Editing a minibinder against a Bacteroidota metallo-beta-lactamase domain-containing protein

The surface this binder covers has three main parts: a greasy helical patch, loops offering aromatic side chains and exposed backbone, and a largely nonpolar face of the C-terminal helix. It belongs to a metallo-beta-lactamase domain-containing protein from Bacteroidota, and the binder is a helical design of 87 residues. All structures and binding outcomes here are computed predictions, not measurements.

Target sequence: MKIQKIISGIALFTLCLLANTAAYAQFPMPDHVPIWDANKVTLKLHKISENVYAVSPSTTETETTKGIAQATSAGFIVGDKGVLLIETMLSKGLYDQLYKLIRSVTPKPIIYAINTSDHGDHCFGNYLLPKETIVIQNEFCKDNLAKNYDNIKQFMIMLFGKGRGIEESVYRPADITIAINQTMKIDMGKGNIVEVINVGTAQSPADLFVYLKSASGNVLWAGNPFIAESPTIPWLFDGYFLEPVQNLNKIYNMISDKDIVVPGHGRITNKAGIKYTIDYVTALQTNVENAVKKASL

Starting binder: MLPELVFRLGKELALGPDYDIKKAREILKEIRKERVDDPVLLVMNLVNAAHYFLQEAGVPAEELQNSQEPSAEAILELIEDVESSED

A model of the two together, with the target as the first chain:
Amino acid sequence: MKIQKIISGIALFTLCLLANTAAYAQFPMPDHVPIWDANKVTLKLHKISENVYAVSPSTTETETTKGIAQATSAGFIVGDKGVLLIETMLSKGLYDQLYKLIRSVTPKPIIYAINTSDHGDHCFGNYLLPKETIVIQNEFCKDNLAKNYDNIKQFMIMLFGKGRGIEESVYRPADITIAINQTMKIDMGKGNIVEVINVGTAQSPADLFVYLKSASGNVLWAGNPFIAESPTIPWLFDGYFLEPVQNLNKIYNMISDKDIVVPGHGRITNKAGIKYTIDYVTALQTNVENAVKKASL
Amino acid sequence: MLPELVFRLGKELALGPDYDIKKAREILKEIRKERVDDPVLLVMNLVNAAHYFLQEAGVPAEELQNSQEPSAEAILELIEDVESSED
């Protein structure tokens, strides 16, 4: 009886794979996911406007074109009193590159650091920040990191490999947390107002959106809910599918077509990139619901 | 630990005919201990995780979006089998 179910499951899975065999057989499964290593990735500075910078990995264009996982994007804003930093990267090597980029444009202190996610590639450099830096996180992010930092580190090492400088990361608690449906506003001077927004669950309950309002043009650091443009698929491993659609639409309606969007991973884009994630999740939900309906017959 | 377990199972399912069904069942048992009260959401989660690994292996996103691989029906059968054996 249970042998029949196992044989049936194997046969069904094999038949589905044979229907797509030509494409599937041509693509060997990697031993590990991409290595986001400071020896292979060089962070690049992109000046968006006066005092406003995005930071993207050197490999981003190639990885996007091939539809494979892009290393983490970041950014920073130079204000009257200091720097507001968005993301601290996966490892010491990548953080050190980010710090060099900041120093290439300003000697001012890093006064704020914001993590858009509790995924380690956004926050594992926090321990390297100057002790005076104010760390800002989603309330859920702080709580989850406090409870699970070592488990998240093991997960990051499983994803990206040993010996990449991930092992050295140690927990540093956030100084300020943003609760669900709250927005913190930070005046950077020169008409630059940063909004740190918790709309609720997107990729996870830990997400923040960082929205620069500026006369020189608005910029959204969108984090992991907006990783992808085609061909890269959205990364929804935390298991939230319904909430992202609702909360991404809130962000979509908040921003304009002219706003620049810096995704958590991938090329600098605009508001149209948000629809890609919604369309993927909608299609996936429809396909799975149809499969469940068939299984119930 | 739920994201890690889902990611590990998704990687296994992405191996296609080479996946270890015994290993897959053991991971799924651990997932079910942590909680999943909606099989639709768990299947979506596992398919998304498997798509990540298939894309890393070079499967084009258009094929993934239009594909039934890994089979949602096969994953539902694994869930049912694990629930039956827990009794």

At the start, binder helix 1 lays F7 against target F155, M158, L159 and F237. Helix 3 follows the target loop around W235 and reaches target Y280, L284 and V288, while helix 4 continues along that same target helix.

1. The edit is E4N, in helix 1, where the glutamate rests against target F155. This mutant's predicted binding is about on par with that of the running best, the starting design, so E4 stays. Asparagine touches the same ring, which suggests that the contact needs neither the negative charge nor the extra length.

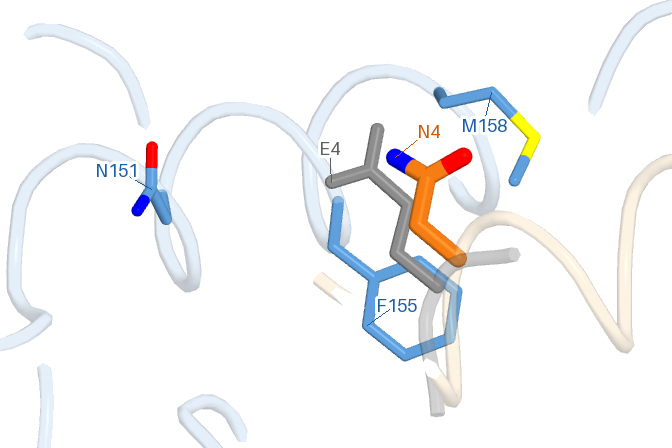
E4N, with the old side chain in gray, the new one in orange and target N151, F155 and M158 in blue. Here and below, any dashes link polar atoms that lie close in one sampled model; the description keeps to bonds found in a majority of the models.

2. M44R replaces a helix 3 methionine nestled among target F241, L284, Q285 and V288. The predicted affinity goes sharply down, and the edit is dropped. Arginine keeps target L284 and Q285 but loses F241 and V288, and the binder shifts. A long, charged side chain is probably hard to accommodate in this mostly nonpolar pocket.

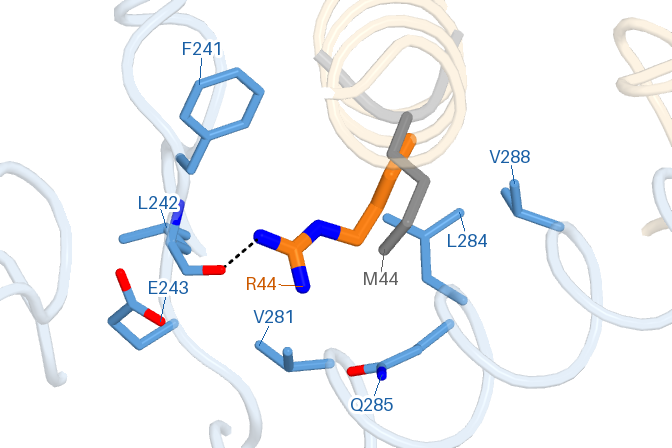
M44R with target F241, L284, Q285 and V288.

3. This mutant combines N45L and L76S. Binder N45, in helix 3, hydrogen-bonds to the backbone of target L236 and F237 and touches G239 and F241; binder L76, in helix 4, lies against target A291 and V292. Following these edits, predicted binding is enhanced, and the mutant becomes the running best. L45 sits against target F237 and F241, while S76 hydrogen-bonds to the backbone of target A295. In the shifted pose, binder R35 also bonds to target D238 and Y240. Leucine plausibly suits its aromatic neighbours, though neither edit is tested alone.

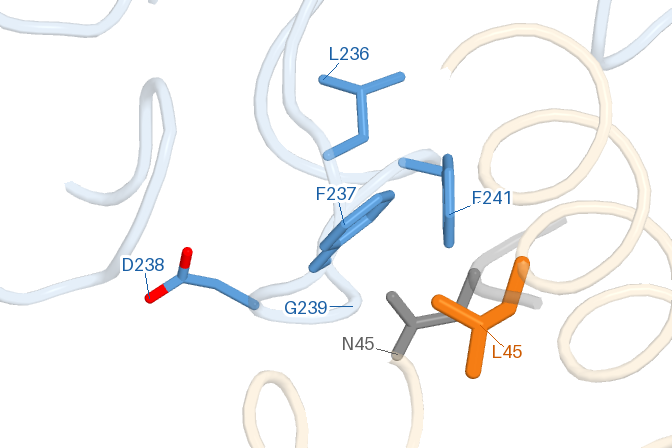
N45L with target L236, F237, D238, G239 and F241.

4. D81V changes a helix 4 aspartate that only grazes target S8, G9 and I10. After the edit, the binder is expected to bind much as before, and D81 stays. Valine finds no lasting contact, and binder L54 leaves target L18 as the pose moves. The position seems too peripheral to contribute much.

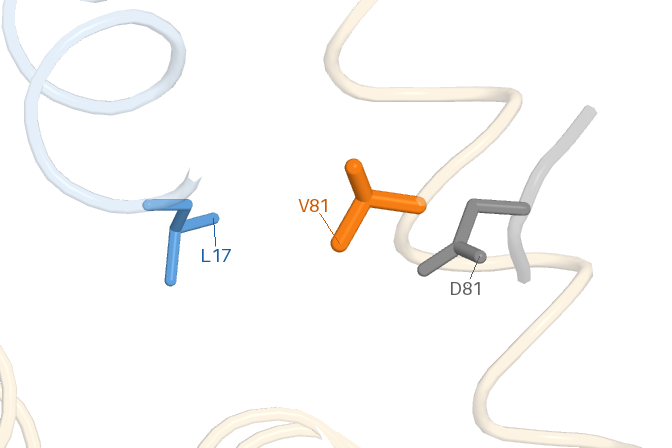
D81V near target L17, with the old binder laid onto the new pose.

5. E56Q, S76L and L78F come together. In the running best, E56 in helix 3 has no stable contact, S76 bonds to the backbone of target A295, and L78 in helix 4 touches target I10. Bearing these substitutions, the binder is predicted to bind more strongly, and all three are carried forward. Q56 hydrogen-bonds to the backbone of target G67 and A69, the restored L76 regains target A291 and V292, and F78 has no regular partner. The pose adjusts, bringing binder A72 and E73 onto the target's C-terminal helix. Glutamine can donate hydrogen bonds where glutamate cannot, which may help, but so may the renewed helix packing.

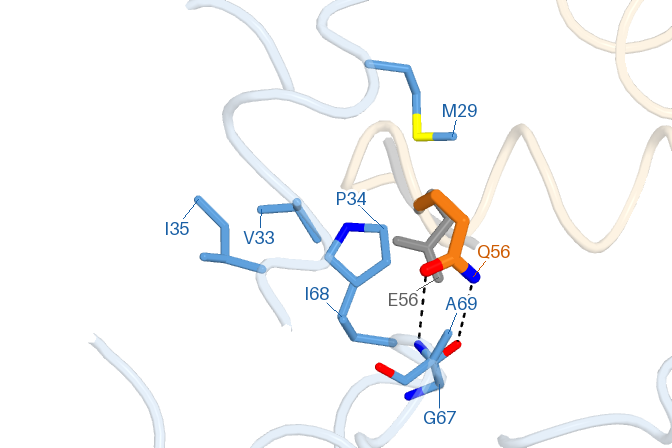
E56Q with target M29, I35, G67, I68 and A69.

6. L2G and V43E alter a helix 1 leucine that brushes target F237, D238 and G239, and a helix 3 valine that contacts target V288. Modelled binding for this mutant is far weaker than that of the running best, so neither edit is kept. The binder adopts a different pose, with G2 making no steady contact and E43 against target V288 and V292. Placing a carboxylate against two valines is probably costly, and glycine may also loosen the start of helix 1.

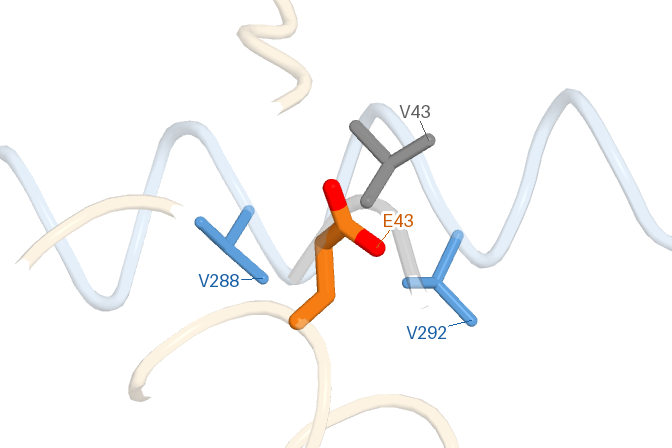
V43E with target V288 and V292, the old binder laid onto the new pose.

7. The edits are F53L, V59K and S67M. Binder F53 in helix 3 skims target F27, loop residue V59 skims target S8, and S67 in helix 4 has no settled contact. Predicted affinity falls steeply, and the set is discarded. The mutant cannot be placed on the target with confidence, so there are no reliable contacts to explain the loss.

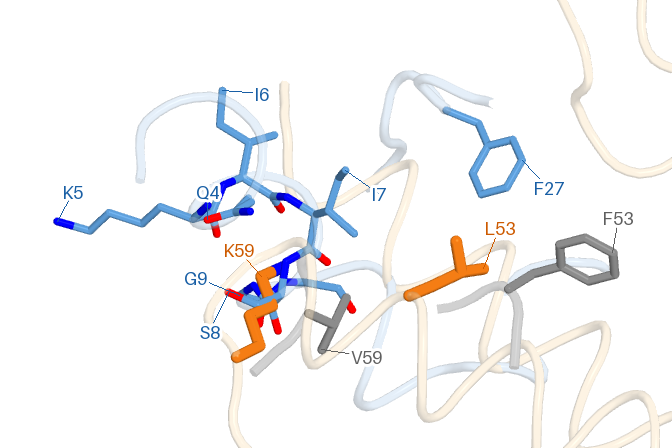
F53L and V59K with target Q4 through I10 and F27, the mutant laid onto the earlier design's pose.

8. V59F and I75R change that same loop valine, close to target S8, and a helix 4 isoleucine without a regular target partner. Following the pair, computed binding is reduced, and the running best stands. Neither new side chain holds onto the target. The binder shifts, with A72 losing target V288, and E73 and L76 losing target A291. The effect may therefore be indirect, through the seating of helix 4.

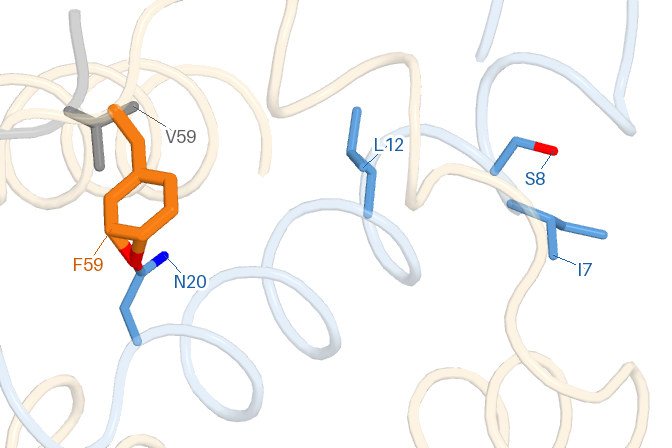
V59F with target I7, S8, L12 and N20.

9. Y52F removes the hydroxyl from a helix 3 tyrosine lying against target A69, W235 and F237. After this edit, the binder is expected to bind tighter, making it the running best. F52 keeps both target aromatics and trades A69 for I35. With the accompanying shift, binder E4 reaches target M158, L15 reaches target P28, and Q55 bonds to the backbone of target I233. This lone edit earns the credit, probably because a plain ring suits the nonpolar site without a hydroxyl to satisfy.

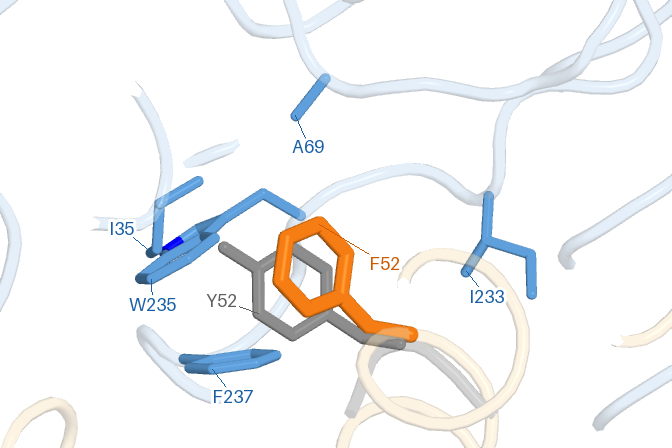
Y52F with target I35, A69, I233, W235 and F237.

10. This mutant carries Y19R, L54F and V59L. Binder L54, in helix 3, leans on target F27, while loop residues Y19 and V59 have no persistent contacts. With these substitutions, the binder is predicted to bind much less strongly, and none is retained. No new side chain engages the target steadily, and helix 1 loses contacts with target M158 and P28. Extra bulk at 54 might displace the binder, but either loop edit could also be responsible.

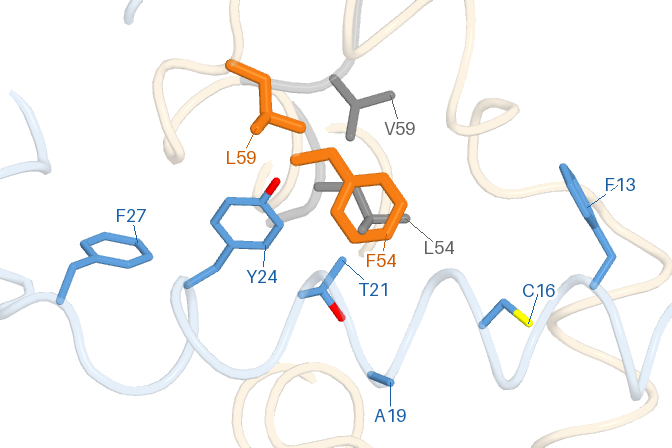
L54F and V59L with target F13, C16, Y24 and F27.

11. L2K, R8W and N48V span helices 1 and 3. Binder L2 lightly touches target F237 and D238, and R8 lies on target M158. Binder N48 hydrogen-bonds to target Y280 and the backbone of P234 and L236. The mutant's predicted binding is far weaker than that of the running best, and it is set aside. V48 still touches target L236 but makes none of those bonds, W8 has no stable contact, and K2 only grazes target N20. Losing the asparagine's bonds is a likely cause, although the other edits may share the blame.

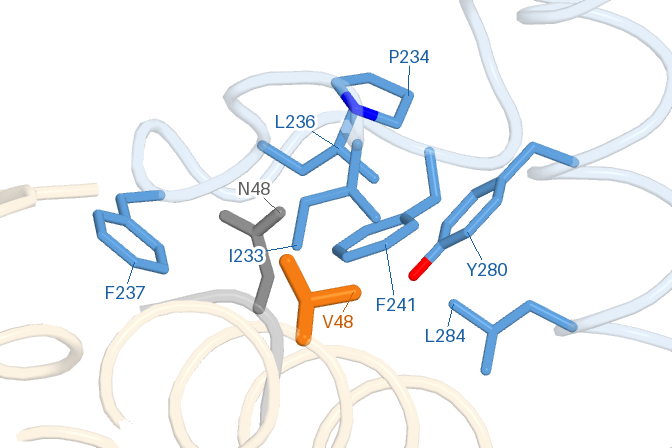
N48V with target P234, L236, F237 and Y280.

12. M44N puts a short amide in place of the methionine among target F241, L284, Q285 and V288. The affinity prediction comes out roughly flat, so M44 stays. Asparagine retains target F241 and V288 and hydrogen-bonds to Q285, perhaps making up for the lost L284 contact. Set beside M44R, this suggests that the pocket accepts a compact, neutral polar group and objects to arginine's charge or size.

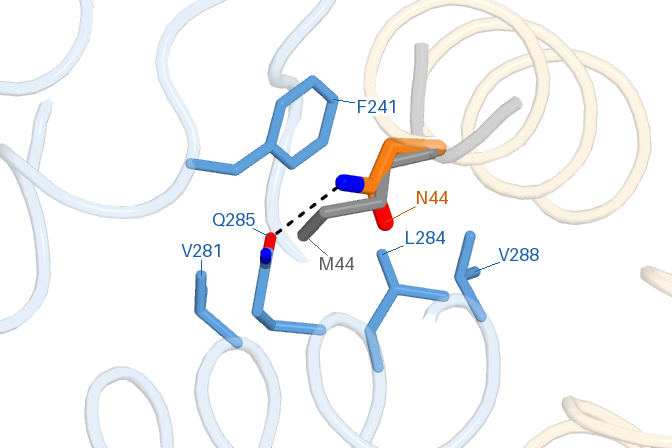
M44N with target F241, V281, L284, Q285 and V288.

13. F7I and Y19W change the helix 1 ring that contacts target I35, F155, M158, L159 and F237, and a loop tyrosine with no firm contact. Following both edits, modelled binding is essentially unaltered, and neither is adopted. I7 keeps target F155, M158 and F237, while W19 stays unengaged. A smaller hydrophobe may be enough here, though contacts gained in the shifted pose, such as binder F52 on target I233, could be compensating.

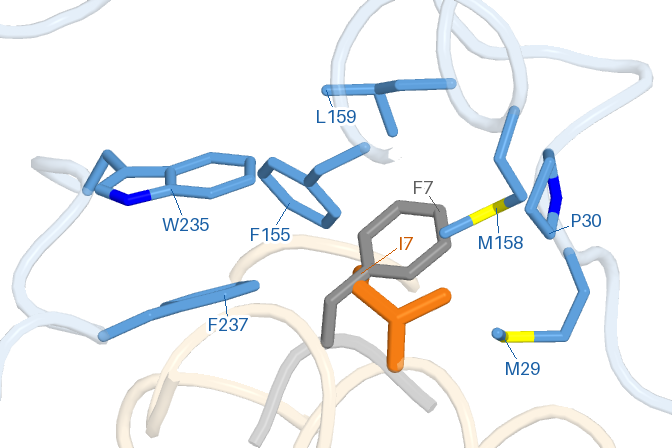
F7I with target F155, M158, L159 and F237.

14. The edits are E4M, A14E and F53L. In helix 1, E4 touches target F155 and M158, and A14 touches target F27; binder F53 now rests on target F237. After these edits, the binder is expected to bind about as before, leaving the running best unchanged. The pose moves, with M4 on target Q154 and F155, E14 on target L17, and L53 on target F13. The exchanged contacts may simply balance, and F53L appears tolerable, at least in this company.

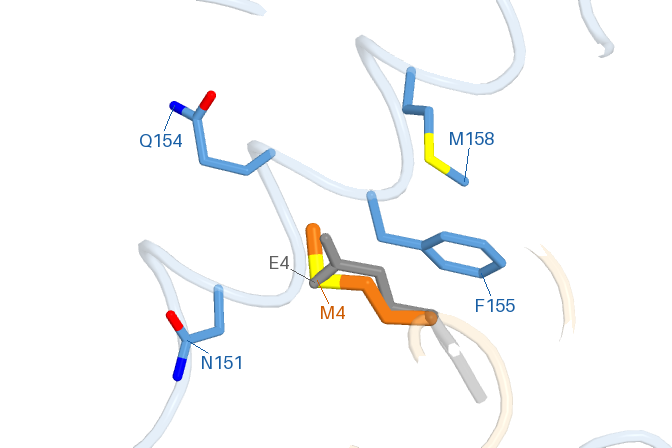
E4M with target N151, Q154, F155 and M158.

The best design overall is mutant 9, which differs from the start by N45L, Y52F, E56Q and L78F. Its predicted binding is far better than the starting design's, and its interface is modelled with confidence.

Final binder: MLPELVFRLGKELALGPDYDIKKAREILKEIRKERVDDPVLLVMLLVNAAHFFLQQAGVPAEELQNSQEPSAEAILEFIEDVESSED

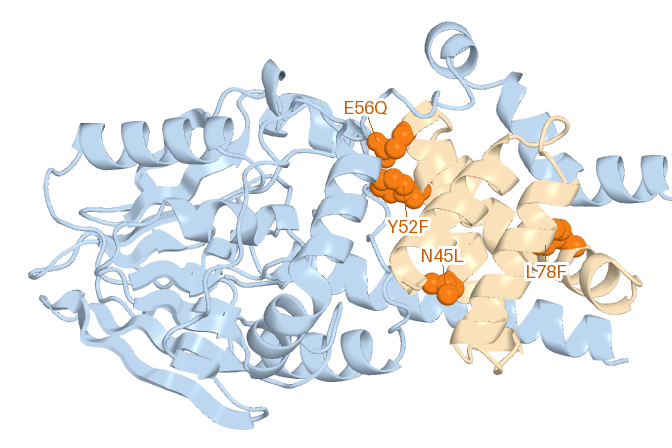
The final complex, with the target in pale blue, the binder in pale orange and the side chains that differ from the start as orange spheres.

The predictions favor a helix 3 that matches both sides of the target loops' chemistry. Against the rings of target W235, F237 and F241, that means nonpolar side chains such as binder L45 and F52, with only Y52F shown to help on its own. Against exposed backbone, it means neutral amides: N48 for target P234 and L236, Q55 for target P231 and I233, and Q56 for target G67 and A69.

On the flanks, they favor a hydrophobe at binder position 7, phenylalanine or possibly isoleucine, for target F155 and M158, and binder V43, A72 and L76 along the target's C-terminal helix. Binder position 44 takes methionine or asparagine, and positions 4 and 81 look permissive. The clearest thing to avoid is arginine at 44. Evidence from combined edits also argues against a charge at 43, removing the amide at 48, and replacing V59, since every mutant that changes this loop valine is predicted to bind more weakly even though it hardly meets the target.